Swapping side chains on a minibinder for a DUF4279 protein

The target was the DUF4279 domain-containing protein from Photobacterium leiognathi.

Target sequence: METTYITVDLELHADQPFYTLLSFLNQKYQGTEIYPPDQYHSQWMANISFTDHSSANRCLKIHCKWLESMPEDVRKEWNNISHKVMNVGYNTSSTHQAFIEQIKPSVIKQLSNLALGFAFTLYPIELED

Starting binder: MDRRERRRRTLGFLRKANPGLDPEALAEILQAAVAAAKRLLFGDDADNVDIEIPEITADGASMEEIVDQFLDVLDLLREAARRRRQ

Computed backbone of the complex, before any changes:
């Protein structure tokens, strides 16, 4: 089995609720996962999964462009969130020599302009039999 | 992205944010998340939405099964919100 791209998730953690931003995100990404603070975690958290794209670079490009369009009231909430991360998920395997994915310089610039962190999550493919 | 992949991503996110997560904590977290999703999707009408929503329960369920309950509820809420907008 080969290493495969799953999707990009936008991960948000903040000390305050960010419902104006969540409403903006939900215009495109219905079913956004929202986790209010409770006894298990102290922050408002959200996870938005971007589906429909064949590569991390293309997914990041398209969704960063959407985020650049946020209006000023949404941008105020965005700027107040201290943890904003694009997390790229892969199913990974030991049966190939190398996996290479390039994130283009223009996409890296978009991430920086939006104050987005960049993370990878690698899920080992369970070997059965 | 298939259901298994979405489940893996959701559970991974929650485990990272909540070290020591167990099925009971997971069910409580996800039940609160259902309430938050209702508020986001329906606004002030959230308490008046007439939708049968299964309770998320840890009773005998694996962590993966609990996340599946949650994802199923999100699908129900999303479909209901789509119908109201039409």
């Amino acid at each position: 089995m080969e290493t495969t791209y799953i999707t990009v998730d936008l991960e948000l953690h903040a000390d305050q609720p960010f419902y104006t931003l969540l409403s903006f995100l939900n215009q495109k990404y219905q079913g956004t996962e929202i986790y209010p603070p409770d006894q298990y975690h102290s922050q408002w958290m959200a996870n938005i999964s971007f589906t429909d794209h064949s590569s991390a670079n293309r997914c990041l490009k398209i969704h960063c462009k959407w985020l650049e369009s946020m209006p000023e009231d949404v941008r105020k909430e965005w700027n107040n969130i201290s943890h904003k991360v694009m997390n790229v998920g892969y199913n990974t395997s030991s049966t190939h020599q190398a996996f290479i994915e390039q994130i283009k310089p223009s996409v890296i610039k978009q991430l920086s302009n939006l104050a987005l962190g960049f993370a990878f999550t690698l899920y080992p493919i369970e070997l059965e039999d | 992205m298939d259901r298994r992949e979405r489940r893996r991503r959701t559970l991974g996110f929650l485990r990272k944010a909540n070290p020591g997560l167990d099925p009971e904590a997971l069910a409580e977290i996800l039940q609160a998340a259902v309430a938050a999703a209702k508020r986001l999707l329906f606004g002030d009408d959230a308490d008046n939405v007439d939708i049968e929503i299964p309770e998320i329960t840890a009773d005998g369920a694996s962590m993966e099964e609990i996340v599946d309950q949650f994802l199923d509820v999100l699908d129900l809420l999303r479909e209901a919100a789509r119908r109201r907008r039409q």

None of these binders was made or tested; every structure and binding effect is a prediction.

In the first trial, the I29L/A33G/L40I variant lost predicted affinity against the starting design, which served as the reference. On the binder's second helix, L29 kept the target's Y35 and H41 but lost Y40, while G33 gave up alanine's contact with Y35. I40 retained the target's L22, N26 and I34 and added Y19. Despite new contacts nearby, poorer packing around the target's tyrosines may have decided it.

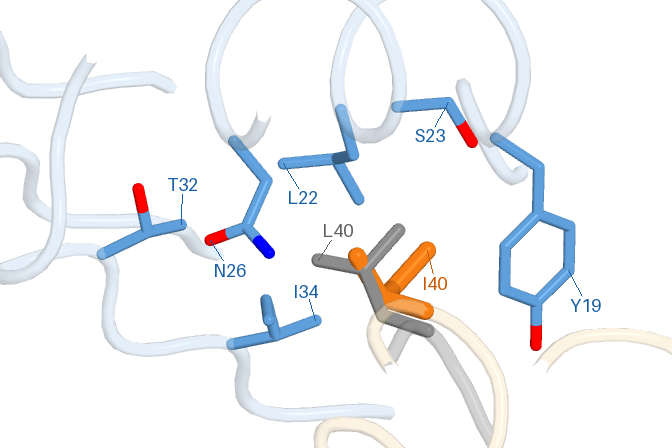
L40I beside the target's Y19, L22, N26 and I34, with the old side chain gray, the new one orange and target residues blue. These views use one predicted model apiece and draw its polar contacts as dashes; only those that persist from model to model count as bonds in the text.

Next came R6V/F13Q/F70Y, and computed binding declined steeply, with no reliable placement on the target. In the first helix, R6 had formed salt bridges with the target's D9 and E33, and F13 had nestled among its E11, Y35, M45 and N47. F70, in the third helix, had met the target's E33. Losing both a charge and an aromatic anchor could explain the drop.

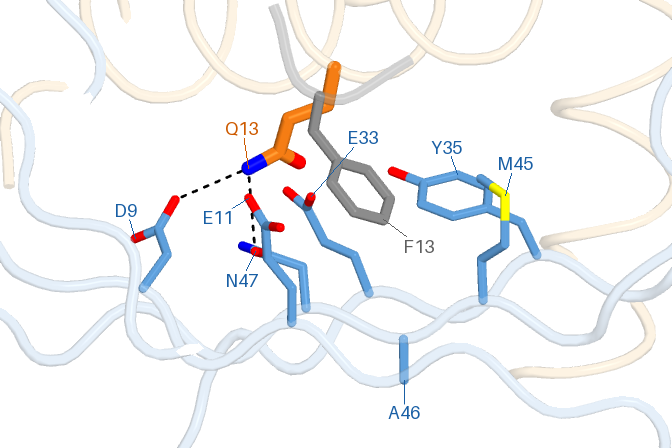
F13Q among the target's E11, Y35, M45 and N47.

M1F/R8L greatly loosened the binder's modelled grip. The terminal methionine had rested against the target's I6 and T7, whereas phenylalanine found no lasting partner. In the first helix, L8 still met the target's Y123 but could not replace arginine's hydrogen bond to N91.

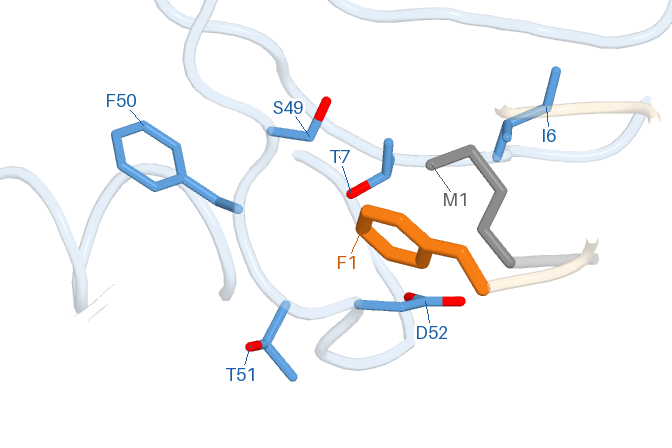
M1F near the target's I6, T7 and S49.

Computed against the reference, M1F/R8Q/R9T came out about level. F1 now touched the target's T7 and S49, and Q8 kept both the N91 hydrogen bond and the Y123 contact. T9 gave up arginine's salt bridge to the target's D9 at surprisingly little net cost. Alongside the previous trial, this suggested that hydrogen bonding at position 8 mattered more than charge.

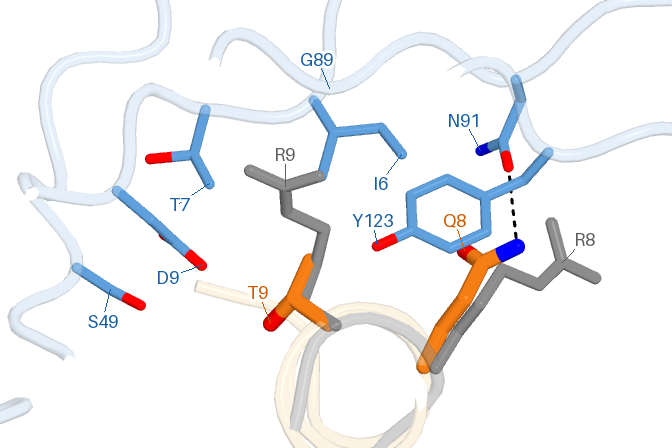
R9T and R8Q with the target's D9, N91 and Y123.

For K16R/N18F/R39Y, the prediction was much weaker binding and an unresolved complex. The binder's K16 had paired with the target's E11, its loop residue N18 had hydrogen-bonded to H41, and its R39 had lacked a regular partner. Arginine preserves the charge at 16, so the new aromatic rings seemed likelier culprits.

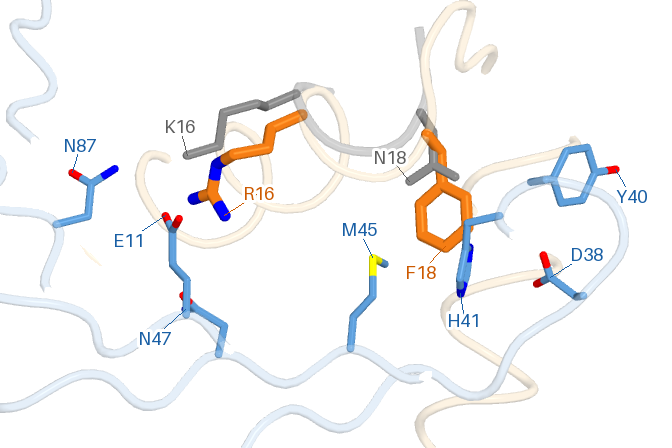
K16R and N18F laid onto the earlier design's pose, near the target's E11, Y40 and H41.

Relative to the reference, K16R/Q31R/A32G left the predicted association essentially unchanged. R16 maintained the salt bridge to the target's E11, so either basic residue appeared to serve. On the second helix, position 31 stayed clear of the target and position 32 still only grazed its P36.

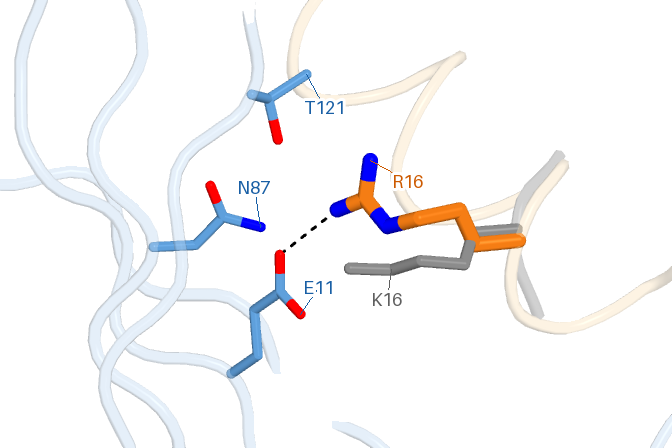
K16R with the target's E11, N87 and T121.

The L71P/R85P variant lost much of its predicted affinity and had no dependable docking position. Both residues sat in the binder's third helix, where L71 had only brushed the target's E33 and R85 had made no sustained contact. Proline interrupts a helix's backbone hydrogen bonds, so the damage was probably to the fold.

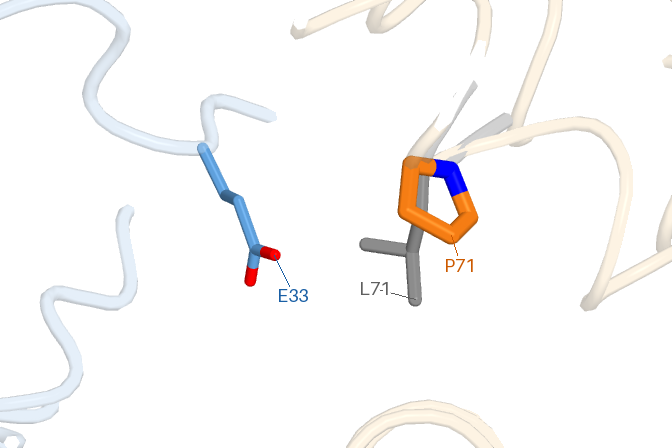
L71P near the target's E33.

With L14R/N18Q/A25Q, modelled binding fell sharply and the arrangement of the complex became uncertain. The binder's L14 had lain against the target's Y35, N18 had bonded to H41, and A25 had touched Y40. Replacing a greasy leucine with a charged side chain was one plausible cause, though the three swaps could not be separated.

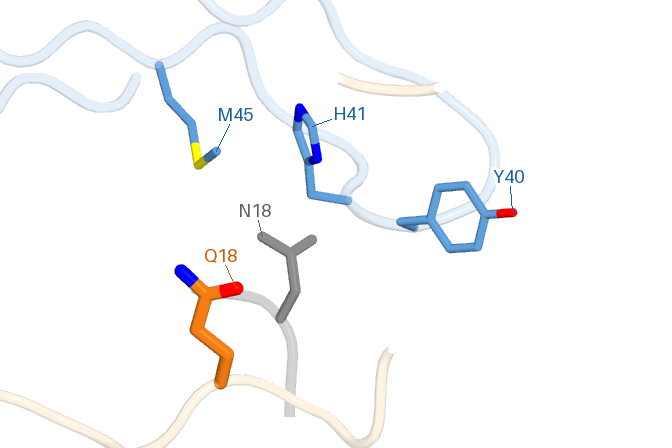
N18Q laid onto the earlier design's pose, beside the target's Y40, H41 and M45.

Altered by E28R/A33M, the binder had a far looser predicted hold and no clear pose. Its E28 had hydrogen-bonded to the target's loop residues Q39 and Y40, and A33 had sat against Y35. Arginine cannot accept hydrogen bonds as glutamate does, and methionine may have been too long for alanine's space.

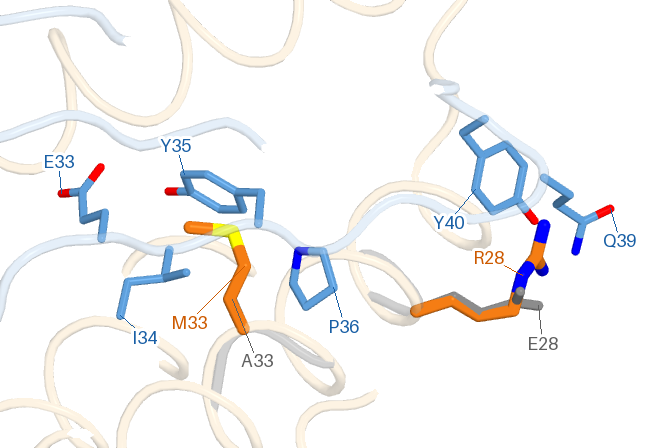
A33M and E28R laid onto the earlier design's pose, by the target's Y35, P36, Q39 and Y40.

The calculation for R8F/N18F/R85Y was strongly negative for binding and yielded no trustworthy complex. Phenylalanine could reproduce neither R8's hydrogen bond to the target's N91 nor N18's to H41, while R85 had no stable contact to lose. The result fitted a need for a polar side chain at position 8 without isolating it.

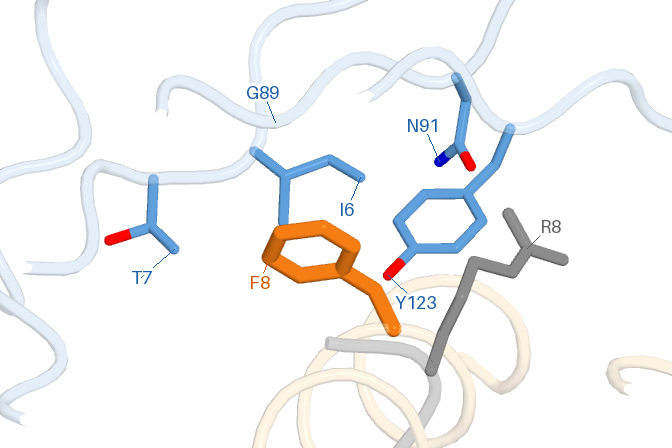
R8F beside the target's N91 and Y123.

T10Y/A25Y was predicted to bind much more weakly, leaving the binder's position in doubt. T10, in the first helix, had hydrogen-bonded to the target's E33, and A25, in the second, had met Y40. Both were small residues facing the target, and tyrosine may have crowded either site.

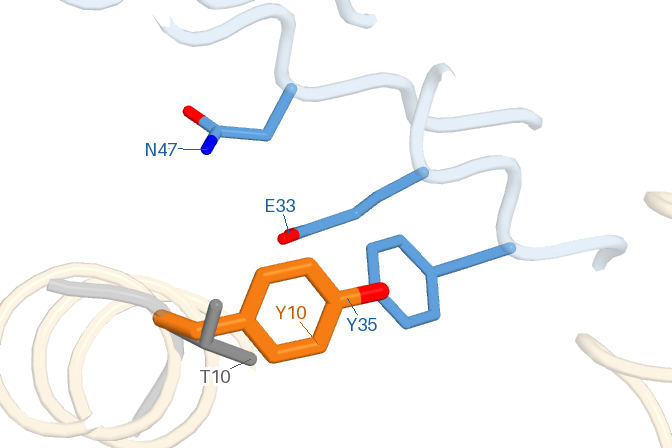
T10Y laid onto the earlier design's pose, with the target's E33, Y35 and N47.

Compared with the reference, R6Y/F13N/L40F greatly weakened the computed association, and no convincing pose emerged. The swaps removed R6's charge, replaced F13's ring with a small amide, and enlarged L40 where it met the target's L22, N26 and I34. Any of these could have contributed.

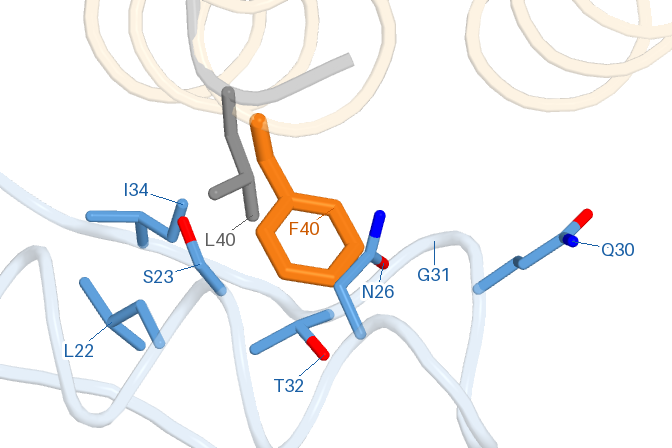
L40F laid onto the earlier design's pose, near the target's L22, N26 and I34.

The R6Y/F13W/I29K variant also shed much of its predicted affinity and could not be placed reliably. Tryptophan kept position 13 aromatic but needed more room. Meanwhile, R6's salt bridges were forfeited and lysine put a charge where I29 had met the target's Y35, Y40 and H41, so tryptophan had no clean test.

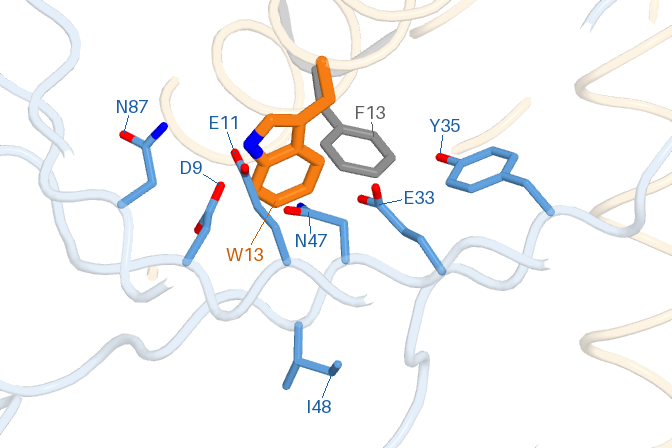
F13W laid onto the earlier design's pose, among the target's E11, Y35 and N47.

The change to A33W/R82D brought a large decline in modelled binding, with no settled complex. The binder's R82 had made no persistent target contact, so suspicion fell on tryptophan crowding the target's Y35. Glycine, methionine and tryptophan at 33 had all appeared in poorer variants, hinting that alanine was a close fit.

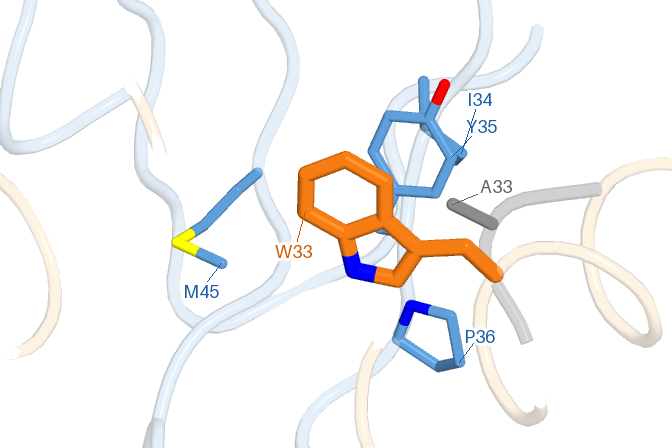
A33W beside the target's I34, Y35 and P36.

F13N/K16R slackened the predicted grip severely and left the pose undetermined. Since R16 had been tolerated earlier and had kept its salt bridge, F13N was the likely cause. Asparagine probably could not fill the space between the target's Y35, M45 and N47 as phenylalanine had.

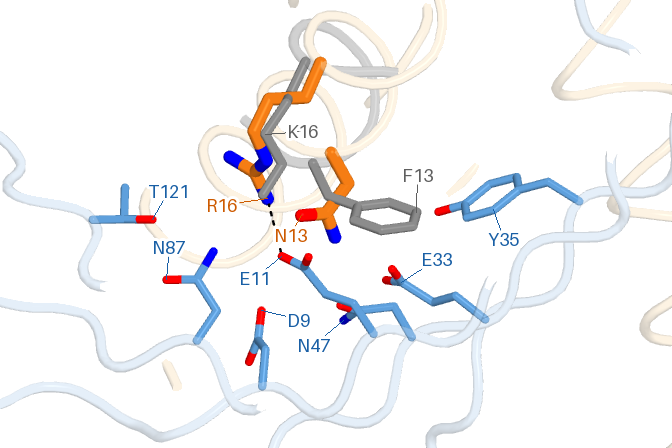
F13N and K16R with the target's E11, Y35 and N47.

Set against the reference, E28D/A32G/A37Q was positive for computed binding, and this variant became the new reference. The shorter D28 lost the hydrogen bond to the target's Q39 but kept the one to Y40. G32 still skimmed P36, and Q37 came within light reach of the target's T32, E33 and I34. Elsewhere, the binder's R9 gained a hydrogen bond to T7 and its F70 met Y35. A32G had already appeared in a neutral variant, so the other two swaps were likelier contributors.

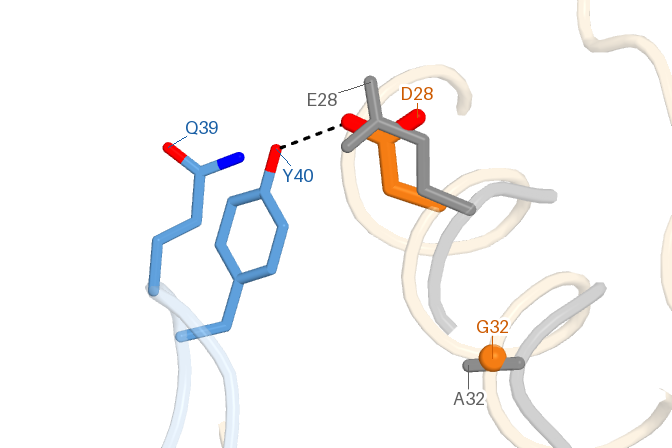
E28D and A32G near the target's Q39 and Y40.

On that new background, F13V/L30V/A36N gave far weaker predicted binding and no credible placement. Valine removed the ring at 13, L30 had only glanced off the target's Y35, and asparagine added polar bulk where A36 had fitted against I34 and P36. Lost packing at 13 or crowding at 36 could account for it.

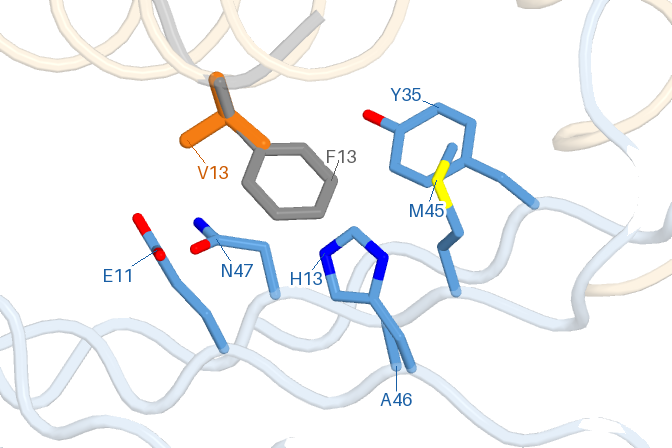
F13V laid onto the earlier design's pose, among the target's E11, Y35, M45 and N47.

Relative to the reference, A17G/A25I made little difference to the modelled association and was not kept. G17 lost alanine's contact with the target's M45, although the binder's F13 picked up the target's H13 and A46. I25 still lay against Y40, suggesting that this position could take a moderately larger nonpolar residue.

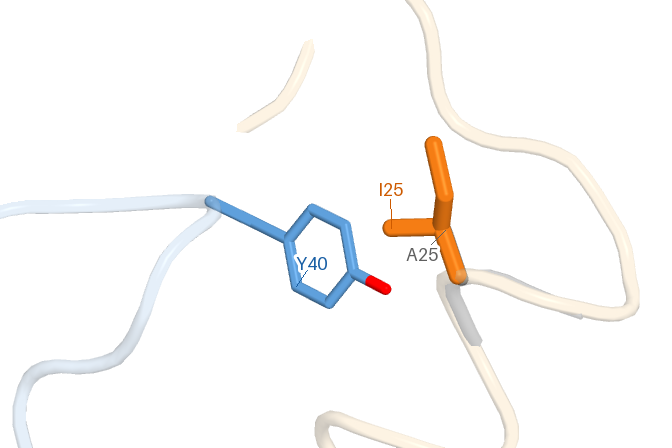
A25I against the target's Y40.

The A17N/N18I variant gained predicted affinity and replaced the reference. At the end of the first helix, N17 kept the contact with the target's M45 and added a hydrogen bond to its H13. In the adjoining loop, N18 had by then been only brushing the target's Y40, H41 and M45, whereas I18 settled against H41. Both new contacts may have helped, outweighing some losses near the binder's N-terminus.

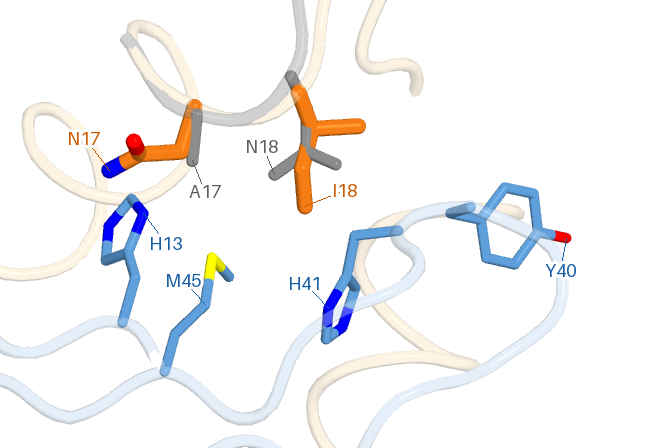
A17N and N18I with the target's H13, Y40, H41 and M45.

That variant, carrying A17N/N18I/E28D/A32G/A37Q, was the best overall. It was predicted to bind far better than the start, with a confidently modelled interface in which Q37 hydrogen-bonded to the backbone of the target's T32.

Final binder: MDRRERRRRTLGFLRKNIPGLDPEALADILQGAVAAQKRLLFGDDADNVDIEIPEITADGASMEEIVDQFLDVLDLLREAARRRRQ

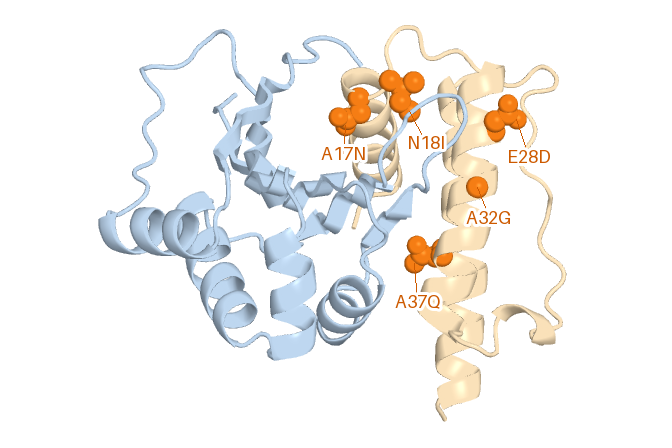
The whole final complex, with the target pale blue, the binder pale orange and side chains that differ from the start as orange spheres.

For this target, the predictions favored a nonpolar center around its Y35, supplied by the binder's F13, L14, I29 and A33. F13 had the strongest case, since every variant replacing it fared far worse. Alanine suited the binder's position 36, and its L40 covered the target's Y19, L22 and N26.

Around that center, the models favored arginine or glutamine at binder position 8 for the target's N91, a small hydrogen-bonding residue at 10 for E33, and a positive charge at 16 for E11. The best design also offered asparagine at 17 to the target's H13, isoleucine at 18 to H41, aspartate at 28 to Y40 and glutamine at 37 to T32. R9's salt bridge appeared dispensable.

The predictions argued against bulky rings at binder positions 8, 10, 18, 25 and 33, positive charges at 14, 28 and 29, and prolines in the third helix. Variants lacking R6 also did poorly, but all of them lacked F13 too. Every swap came in a group, so these single-position preferences remain inferences.